Designing a minibinder against a Myroides DUF4377 protein

A phenylalanine on a loop is the most distinctive residue of this site on the DUF4377 domain-containing protein from Myroides. The site also holds prolines, aliphatic side chains and several acidic residues. All structures and effects on binding described here came from computer prediction, not from experiment.

Target sequence: MKNYLITTSVFVAMLASCSTSDDNNTITTKEMNVEVQPYVVMMSPGPFSGTQEIPHLVLIEEKTNKKHYTPGIEGFDYKEGTKYKLRVKFTLDKSIMDSGGTYKLIKIIK

Starting binder, 63 residues: QHESERERRPRSLMRSIWRAYKAYRIARKTGKIREAIRIILRAIREHPEYAEFFLSIIRALLQ

In silico complex, binder last:
Amino acid sequence: MKNYLITTSVFVAMLASCSTSDDNNTITTKEMNVEVQPYVVMMSPGPFSGTQEIPHLVLIEEKTNKKHYTPGIEGFDYKEGTKYKLRVKFTLDKSIMDSGGTYKLIKIIK
Amino acid sequence: QHESERERRPRSLMRSIWRAYKAYRIARKTGKIREAIRIILRAIREHPEYAEFFLSIIRALLQ
Repeated sequence: MKNYLITTSVFVAMLASCSTSDDNNTITTKEMNVEVQPYVVMMSPGPFSGTQEIPHLVLIEEKTNKKHYTPGIEGFDYKEGTKYKLRVKFTLDKSIMDSGGTYKLIKIIK
Repeated sequence: QHESERERRPRSLMRSIWRAYKAYRIARKTGKIREAIRIILRAIREHPEYAEFFLSIIRALLQ
């Protein structure tokens, strides 16, 4: 039967995807100053939505006032009840479709 | 009536959640699922009240 129709298309697409994904830059990065709120928001994470909610940090981007939500910031030991000002590096890897990106601490401003 | 139920989440819970989430992301990039599962099983033992969340991560890794 015709298993090979689908398999052949996938092989060709995979080779082309590997070549073009480097050029399209599936990873984007941005440094920004954020204010981390002293409270968390309970949210269902990513592809497991509709299950148990977990705490997320609330980051307000200084220049835009845009809100960001994340379960954590790499290199940063958050204490609920404290407001922080941080400089962070945000990284979005679009090849990981079930992720909203990650935040890494660059420095604590106050 | 006074409400003293405004509990802050302990830092250990926040660290366990973050560690499990980070382990998930690393396993998705590298395919090394065994280490992530060990981390998540430890998180379940430490914080069984969040077991549903931690188990959902394991399910996602095994797809």

The binder's first helix ran from target E80, past P55, to D98, while its third helix met target Q52 and that phenylalanine, F48. Each candidate was made from the working design, the best so far, and compared with it. Mutations always refer to the binder.

1. M14L replaced a first-helix methionine that lay against target P55 and Y78. The mutation probably left the binder binding less tightly, according to the prediction, and was dropped. The candidate could not be placed reliably; perhaps branched leucine fitted this version of the interface less easily than flexible methionine.

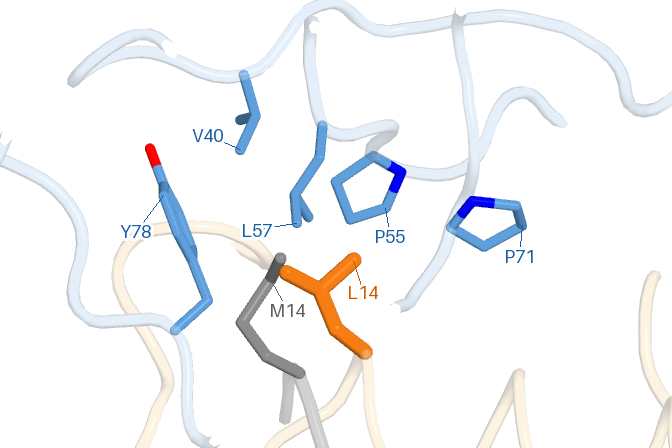
M14L near target P55, L57 and Y78, with the old side chain gray, the new one orange and target residues blue. These views use one predicted model apiece and draw its polar contacts as dashes; the text follows the consensus of the predictions, so the two can differ.

2. Y21I in the first helix and A51Y in the third changed residues that only grazed target P71 and Q52, respectively. Taken together, they appeared binding-neutral in the model and were not kept. I21 settled against P71 and Y51 stayed marginal, while binder R8 and R9 lost contacts, possibly cancelling any gain.

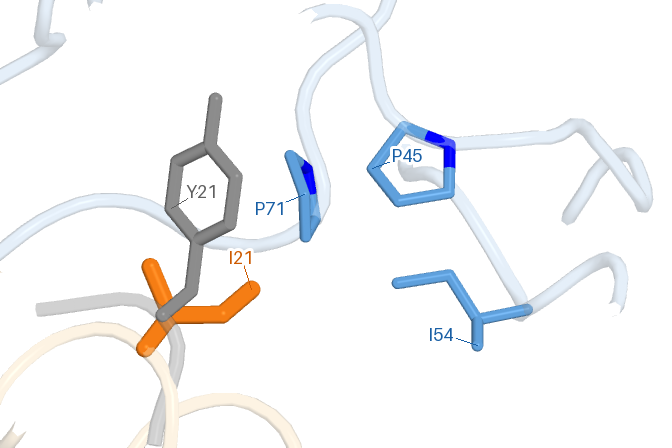
Y21I near target P45, I54 and P71.

3. I17E and Y50K altered a first-helix and a loop residue that both rested on target I54 and P55, with Y50 also reaching Q52. For this variant, predicted affinity declined sharply, and it was discarded. No dependable pose emerged. Burying charges against a nonpolar patch is costly, a likely explanation, though either mutation could be responsible.

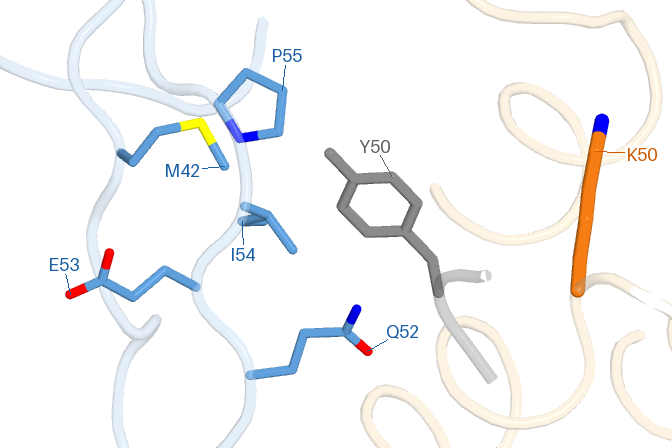
Y50K overlaid on the earlier pose, near target Q52, I54 and P55.

4. E7R changed a first-helix residue that brushed target E80, and I17V shortened the side chain on target I54 and P55. The modelled mutant looked like a step backward and was set aside. Its placement was uncertain. Valine may have underfilled the patch, but the arginine was not tested separately.

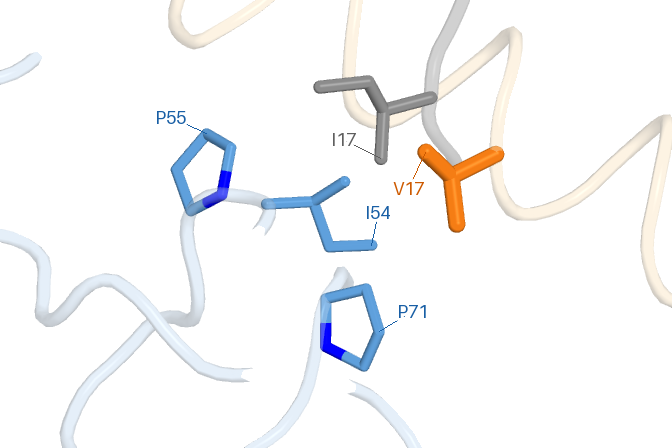
I17V near target I54, P55 and P71.

5. R8G removed a first-helix arginine lying on target E80, close to the like charge of K79, while E49R changed a loop residue whose backbone hydrogen-bonded to target Q52. Under these mutations the interface was predicted to weaken, so neither was retained. The model found no convincing pose. Glycine may have loosened the helix, although the charge reversal could also have mattered.

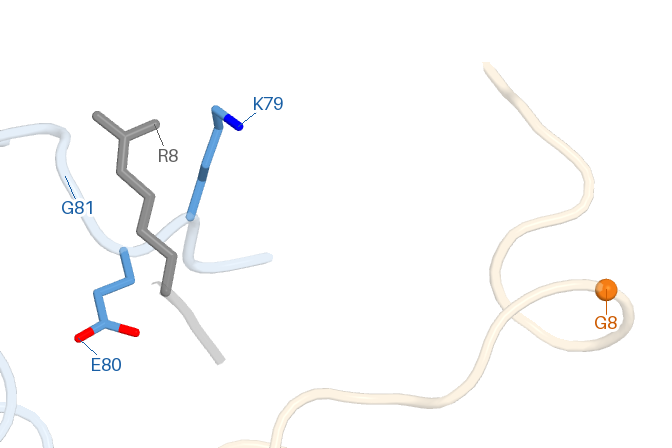
R8G overlaid on the earlier pose, near target K79 and E80.

6. R8Q neutralized that same arginine, and K29R changed a first-helix lysine at the fringe of target D93 and I96. Binding was predicted to stay about as tight, and the working design stood. Q8 made no lasting contact and R29 remained peripheral. Binder R11 now sat near target K79, so the repulsion may simply have moved.

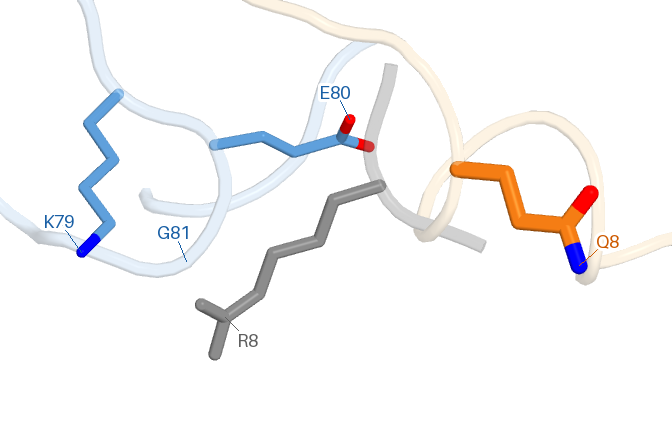
R8Q near target K79 and E80.

7. P10M replaced a first-helix proline that had no stable contact with the target. Taken on its own, it appeared to favor binding in the model, and this became the working design. M10 packed on target V40 and P55, while binder L13 gained P55 and M14 gained target L57, although R8 and R9 lost contacts. Methionine probably extended the nonpolar interface, and removing proline may have steadied the helix.

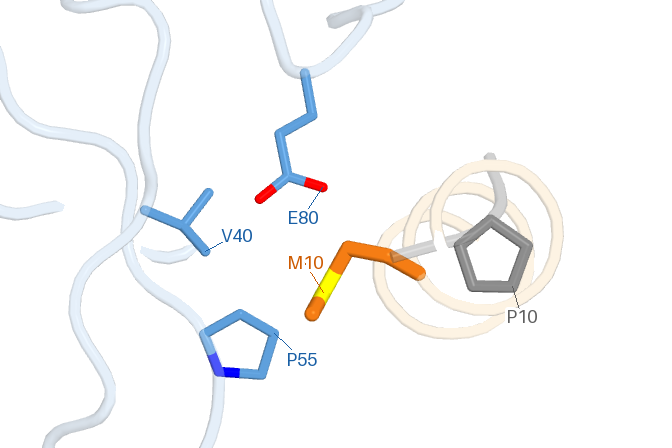
P10M near target V40, P55 and E80.

8. F53L changed a third-helix residue that contacted target P45, Q52 and I54 and hydrogen-bonded to Q52 through its backbone. Predicted affinity fell steeply, and phenylalanine stayed. With no trustworthy pose to inspect, the likeliest inference is that leucine could not span the surface covered by a flat ring.

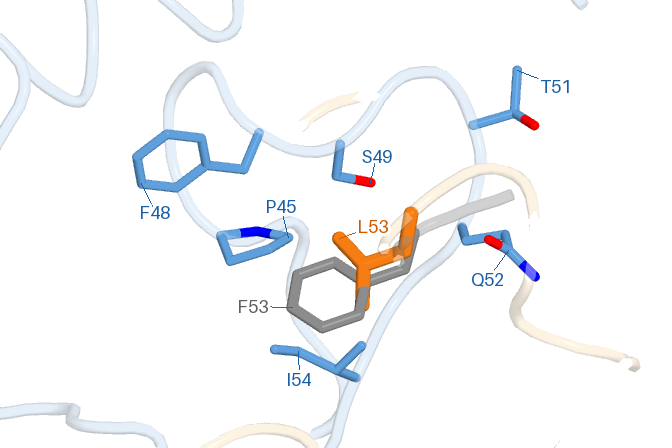
F53L near target P45, Q52 and I54.

9. Y50N replaced the loop tyrosine resting on target Q52 and I54. The mutant looked like a setback in the prediction and was rejected. N50 hardly reached Q52, and binder E52 and F53 each lost an interaction with it, though S56 gained target T51. The ring probably both covered I54 and helped seat the neighboring helix.

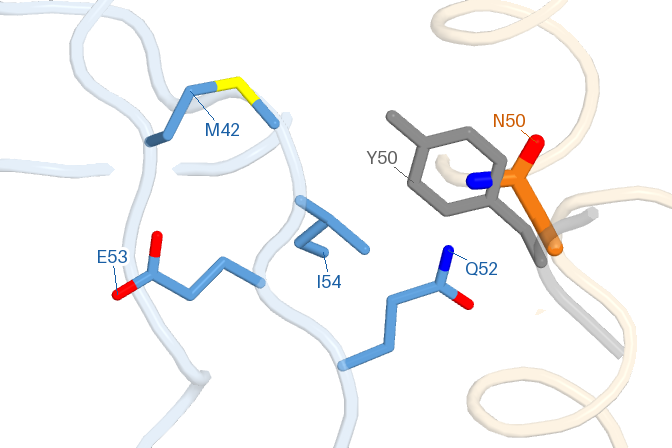
Y50N near target Q52 and I54.

10. R15P and K22Y removed first-helix salt bridges to target D77 and E74, respectively. Under this pair the computed interface became weaker, and both basic residues stayed. P15 had no persistent contact, and Y22 only skimmed target E74 and T102. Lost charge pairing, a proline within the helix, or both could explain the result.

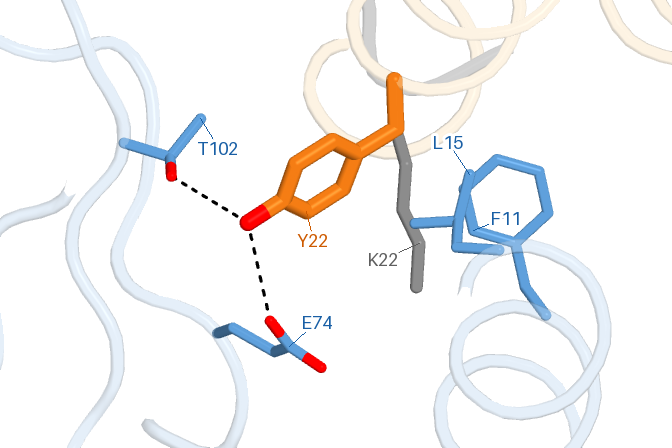
K22Y near target E74 and T102, with the old binder overlaid on the new pose.

11. E7Q changed the glutamate bordering target E80, and R28K a first-helix arginine lying against target I96. The pair probably tightened binding, as modelled, and both were carried forward. Q7 hydrogen-bonded to the backbone of E80, whereas K28 held no regular contact and binder R25 lost its salt bridge to target D98. A neutral amide beside an acid is a plausible source of the gain, but neither mutation was isolated.

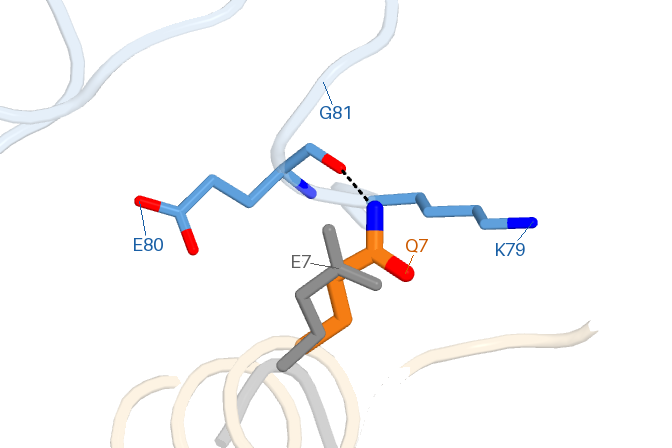
E7Q near target K79, E80 and G81.

12. Y21Q replaced a tyrosine that by now sat against target F48 and T102. By itself, it appeared to disfavor predicted binding and was dropped. Q21 merely grazed target P71, and binder M14 and I17 lost P55, although Y50 gained it. Since isoleucine had been tolerated in candidate 2, nonpolar bulk may matter here more than the ring itself.

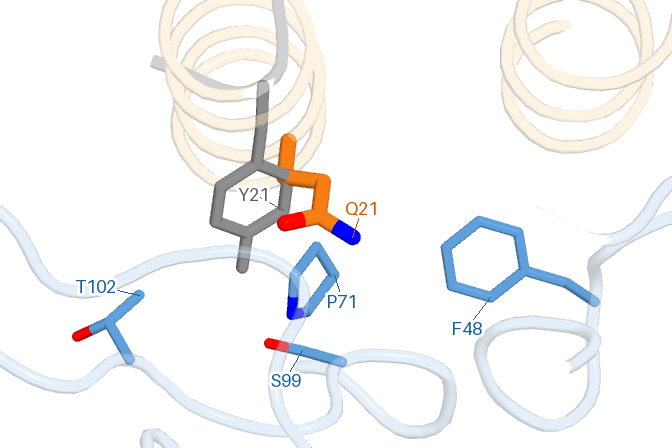
Y21Q near target F48, P71 and T102.

13. M14L returned alongside W18Y in the first helix. M14 touched target V40, P55 and L57, while W18 lay along target G72, I73 and E74 and hydrogen-bonded to E74. For this variant, predicted affinity improved, making it the working design. L14 packed on target P55, L57 and Y78, Y18 kept the hydrogen bond, and binder I17 and Y21 gained target P71. The smaller ring may have let the helix settle differently. Leucine had fared poorly in candidate 1, so its value may depend on W18Y or on the mutations adopted since.

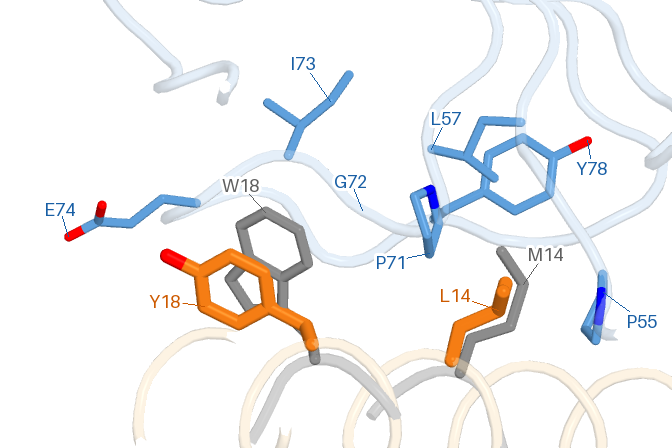
M14L and W18Y near target P55, L57, E74 and Y78.

14. R11N replaced a first-helix arginine resting on target D77, and F53Y added a hydroxyl to the ring on target P45, Q52 and I54. The modelled mutant looked like a large step backward and was discarded. Y53 preserved the old contacts, while N11 hydrogen-bonded to the backbone of target Y78 instead of meeting D77. Binder Q7, Y21 and R25 each lost an interaction.

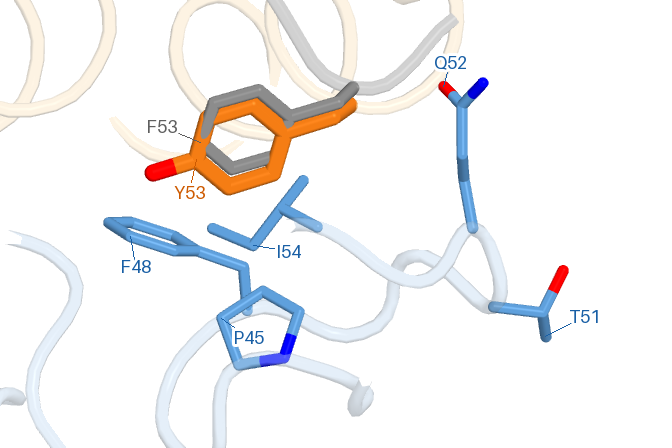
F53Y, made with R11N, near target P45, Q52 and I54.

15. F53Y was then made alone, on the same ring against target P45, Q52 and I54. The predicted interface became neither stronger nor weaker, so phenylalanine remained. Y53 again kept its contacts, suggesting that either ring serves. This points to R11N as the main liability in candidate 14, perhaps because it removed a long, positive side chain beside target D77.

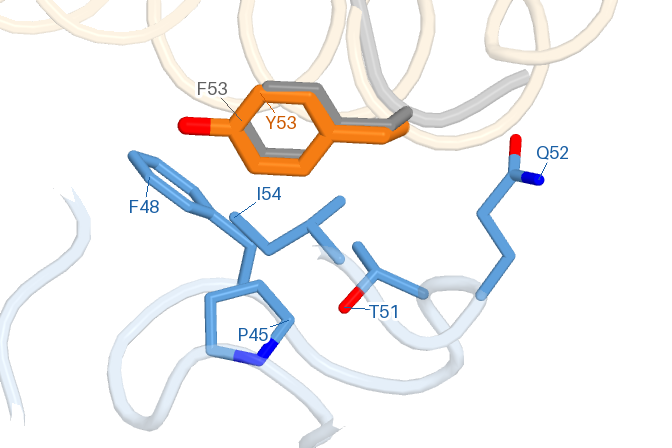
F53Y near target P45, Q52 and I54.

16. R6F replaced a first-helix arginine that formed a salt bridge with target E80. The mutation was predicted to loosen binding greatly and was not kept. F6 lay against E80, and binder M10 lost its own contact there. A nonpolar ring presumably could not substitute for the charge pair.

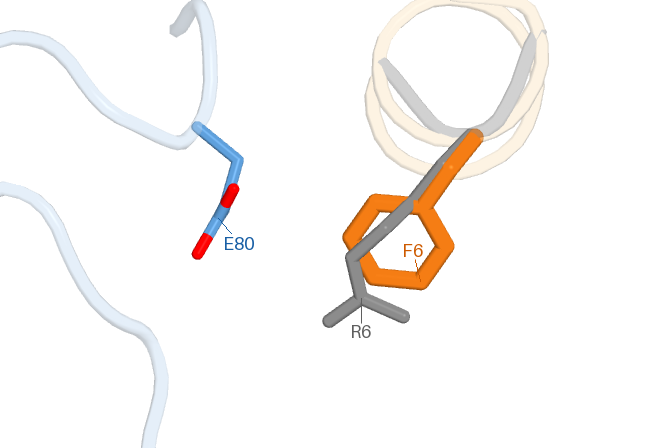
R6F near target E80, with the old binder overlaid on the new pose.

17. Y24H in the first helix and A51Y in the third changed residues that scarcely reached target M97 and Q52, respectively. Together they appeared neutral for computed binding, and neither was adopted. H24 met target F48, Y51 stayed marginal, and the salt bridge from binder R25 to target D98 disappeared. These changes may have offset one another.

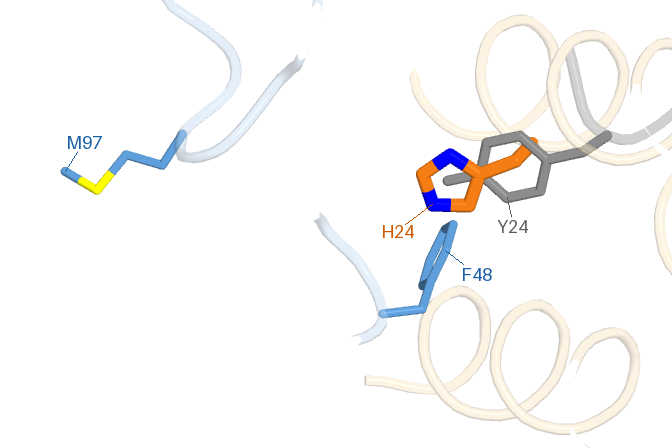
Y24H near target F48 and M97.

18. R6N changed the arginine paired with target E80, and I17Y enlarged the residue on target I54, P55 and P71. Predicted affinity dropped markedly, and the candidate was rejected. N6 only brushed E80, and Y17 exchanged P55 for target P45. Despite new contacts elsewhere, binder L14 lost P55 and R15 its salt bridge to target D77. Losing R6 may have sufficed, given candidate 16, but tyrosine may also have displaced the helix.

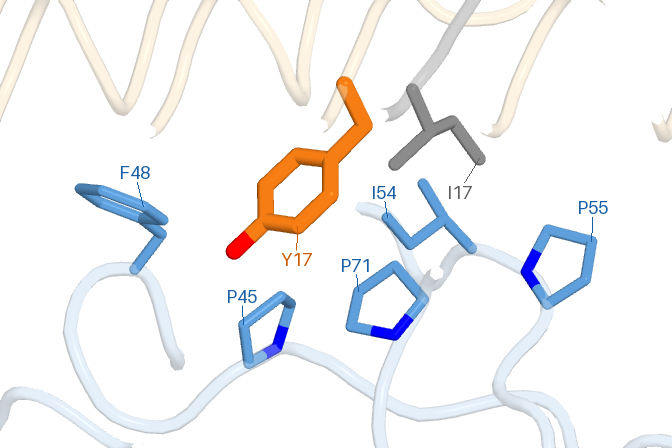
I17Y near target P45, I54 and P55.

19. E52A trimmed a third-helix glutamate that lay against target Q52 and hydrogen-bonded to it through the backbone. In the model the mutant looked like a wash, and the working design was unchanged. A52 kept the hydrogen bond, which suggests that the side chain contributed little.

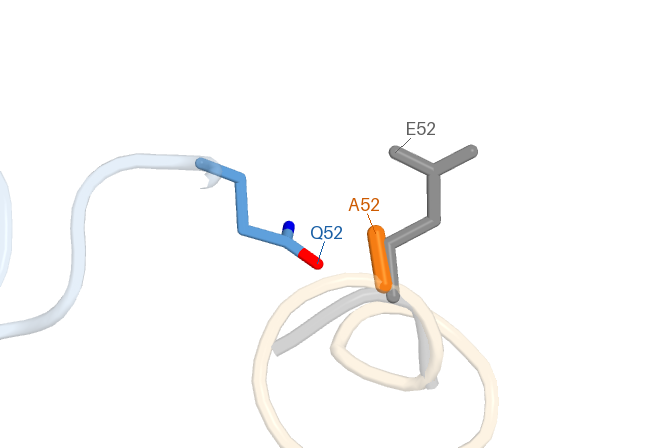
E52A near target Q52.

The best design overall was candidate 13, carrying E7Q, P10M, M14L, W18Y and R28K. It was predicted to bind far better than the start, with a confidently modelled interface.

Final binder: QHESERQRRMRSLLRSIYRAYKAYRIAKKTGKIREAIRIILRAIREHPEYAEFFLSIIRALLQ

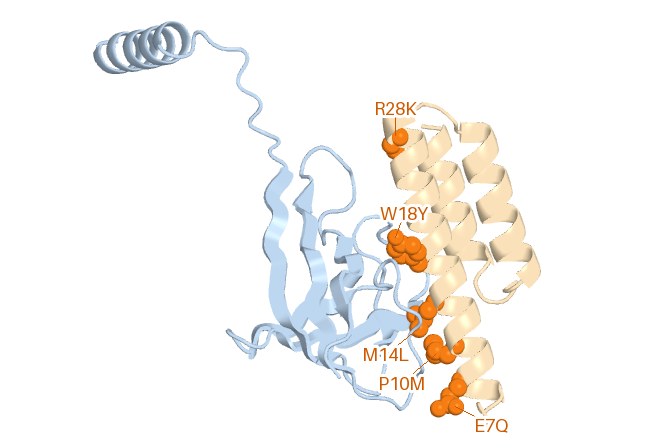
The final complex, with the target pale blue, the binder pale orange and side chains that differ from the start as orange spheres.

The predictions favor nonpolar binder side chains over the target's V40, I54, P55, L57 and P71: methionine at position 10, leucine or methionine at 14 depending on context, isoleucine at 17 and nonpolar bulk at 21. Every replacement of I17 fared worse, though always alongside another mutation. Near target Q52 and I54, they favor aromatic rings at binder positions 50 and 53, with backbone hydrogen bonds to Q52. Binder Y21, I57 and A60 covered target F48.

At the acidic rim, the predictions favor binder R6 and Q7 beside target E80, R11 and probably R15 beside D77, and a hydrogen-bonding ring at 18 beside E74. Binder positions 24, 51 and 52 seemed more tolerant. The changes to avoid appear to be removing those arginines, shrinking the rings at 50 and 53, placing charges on the nonpolar patch and putting proline within the first helix.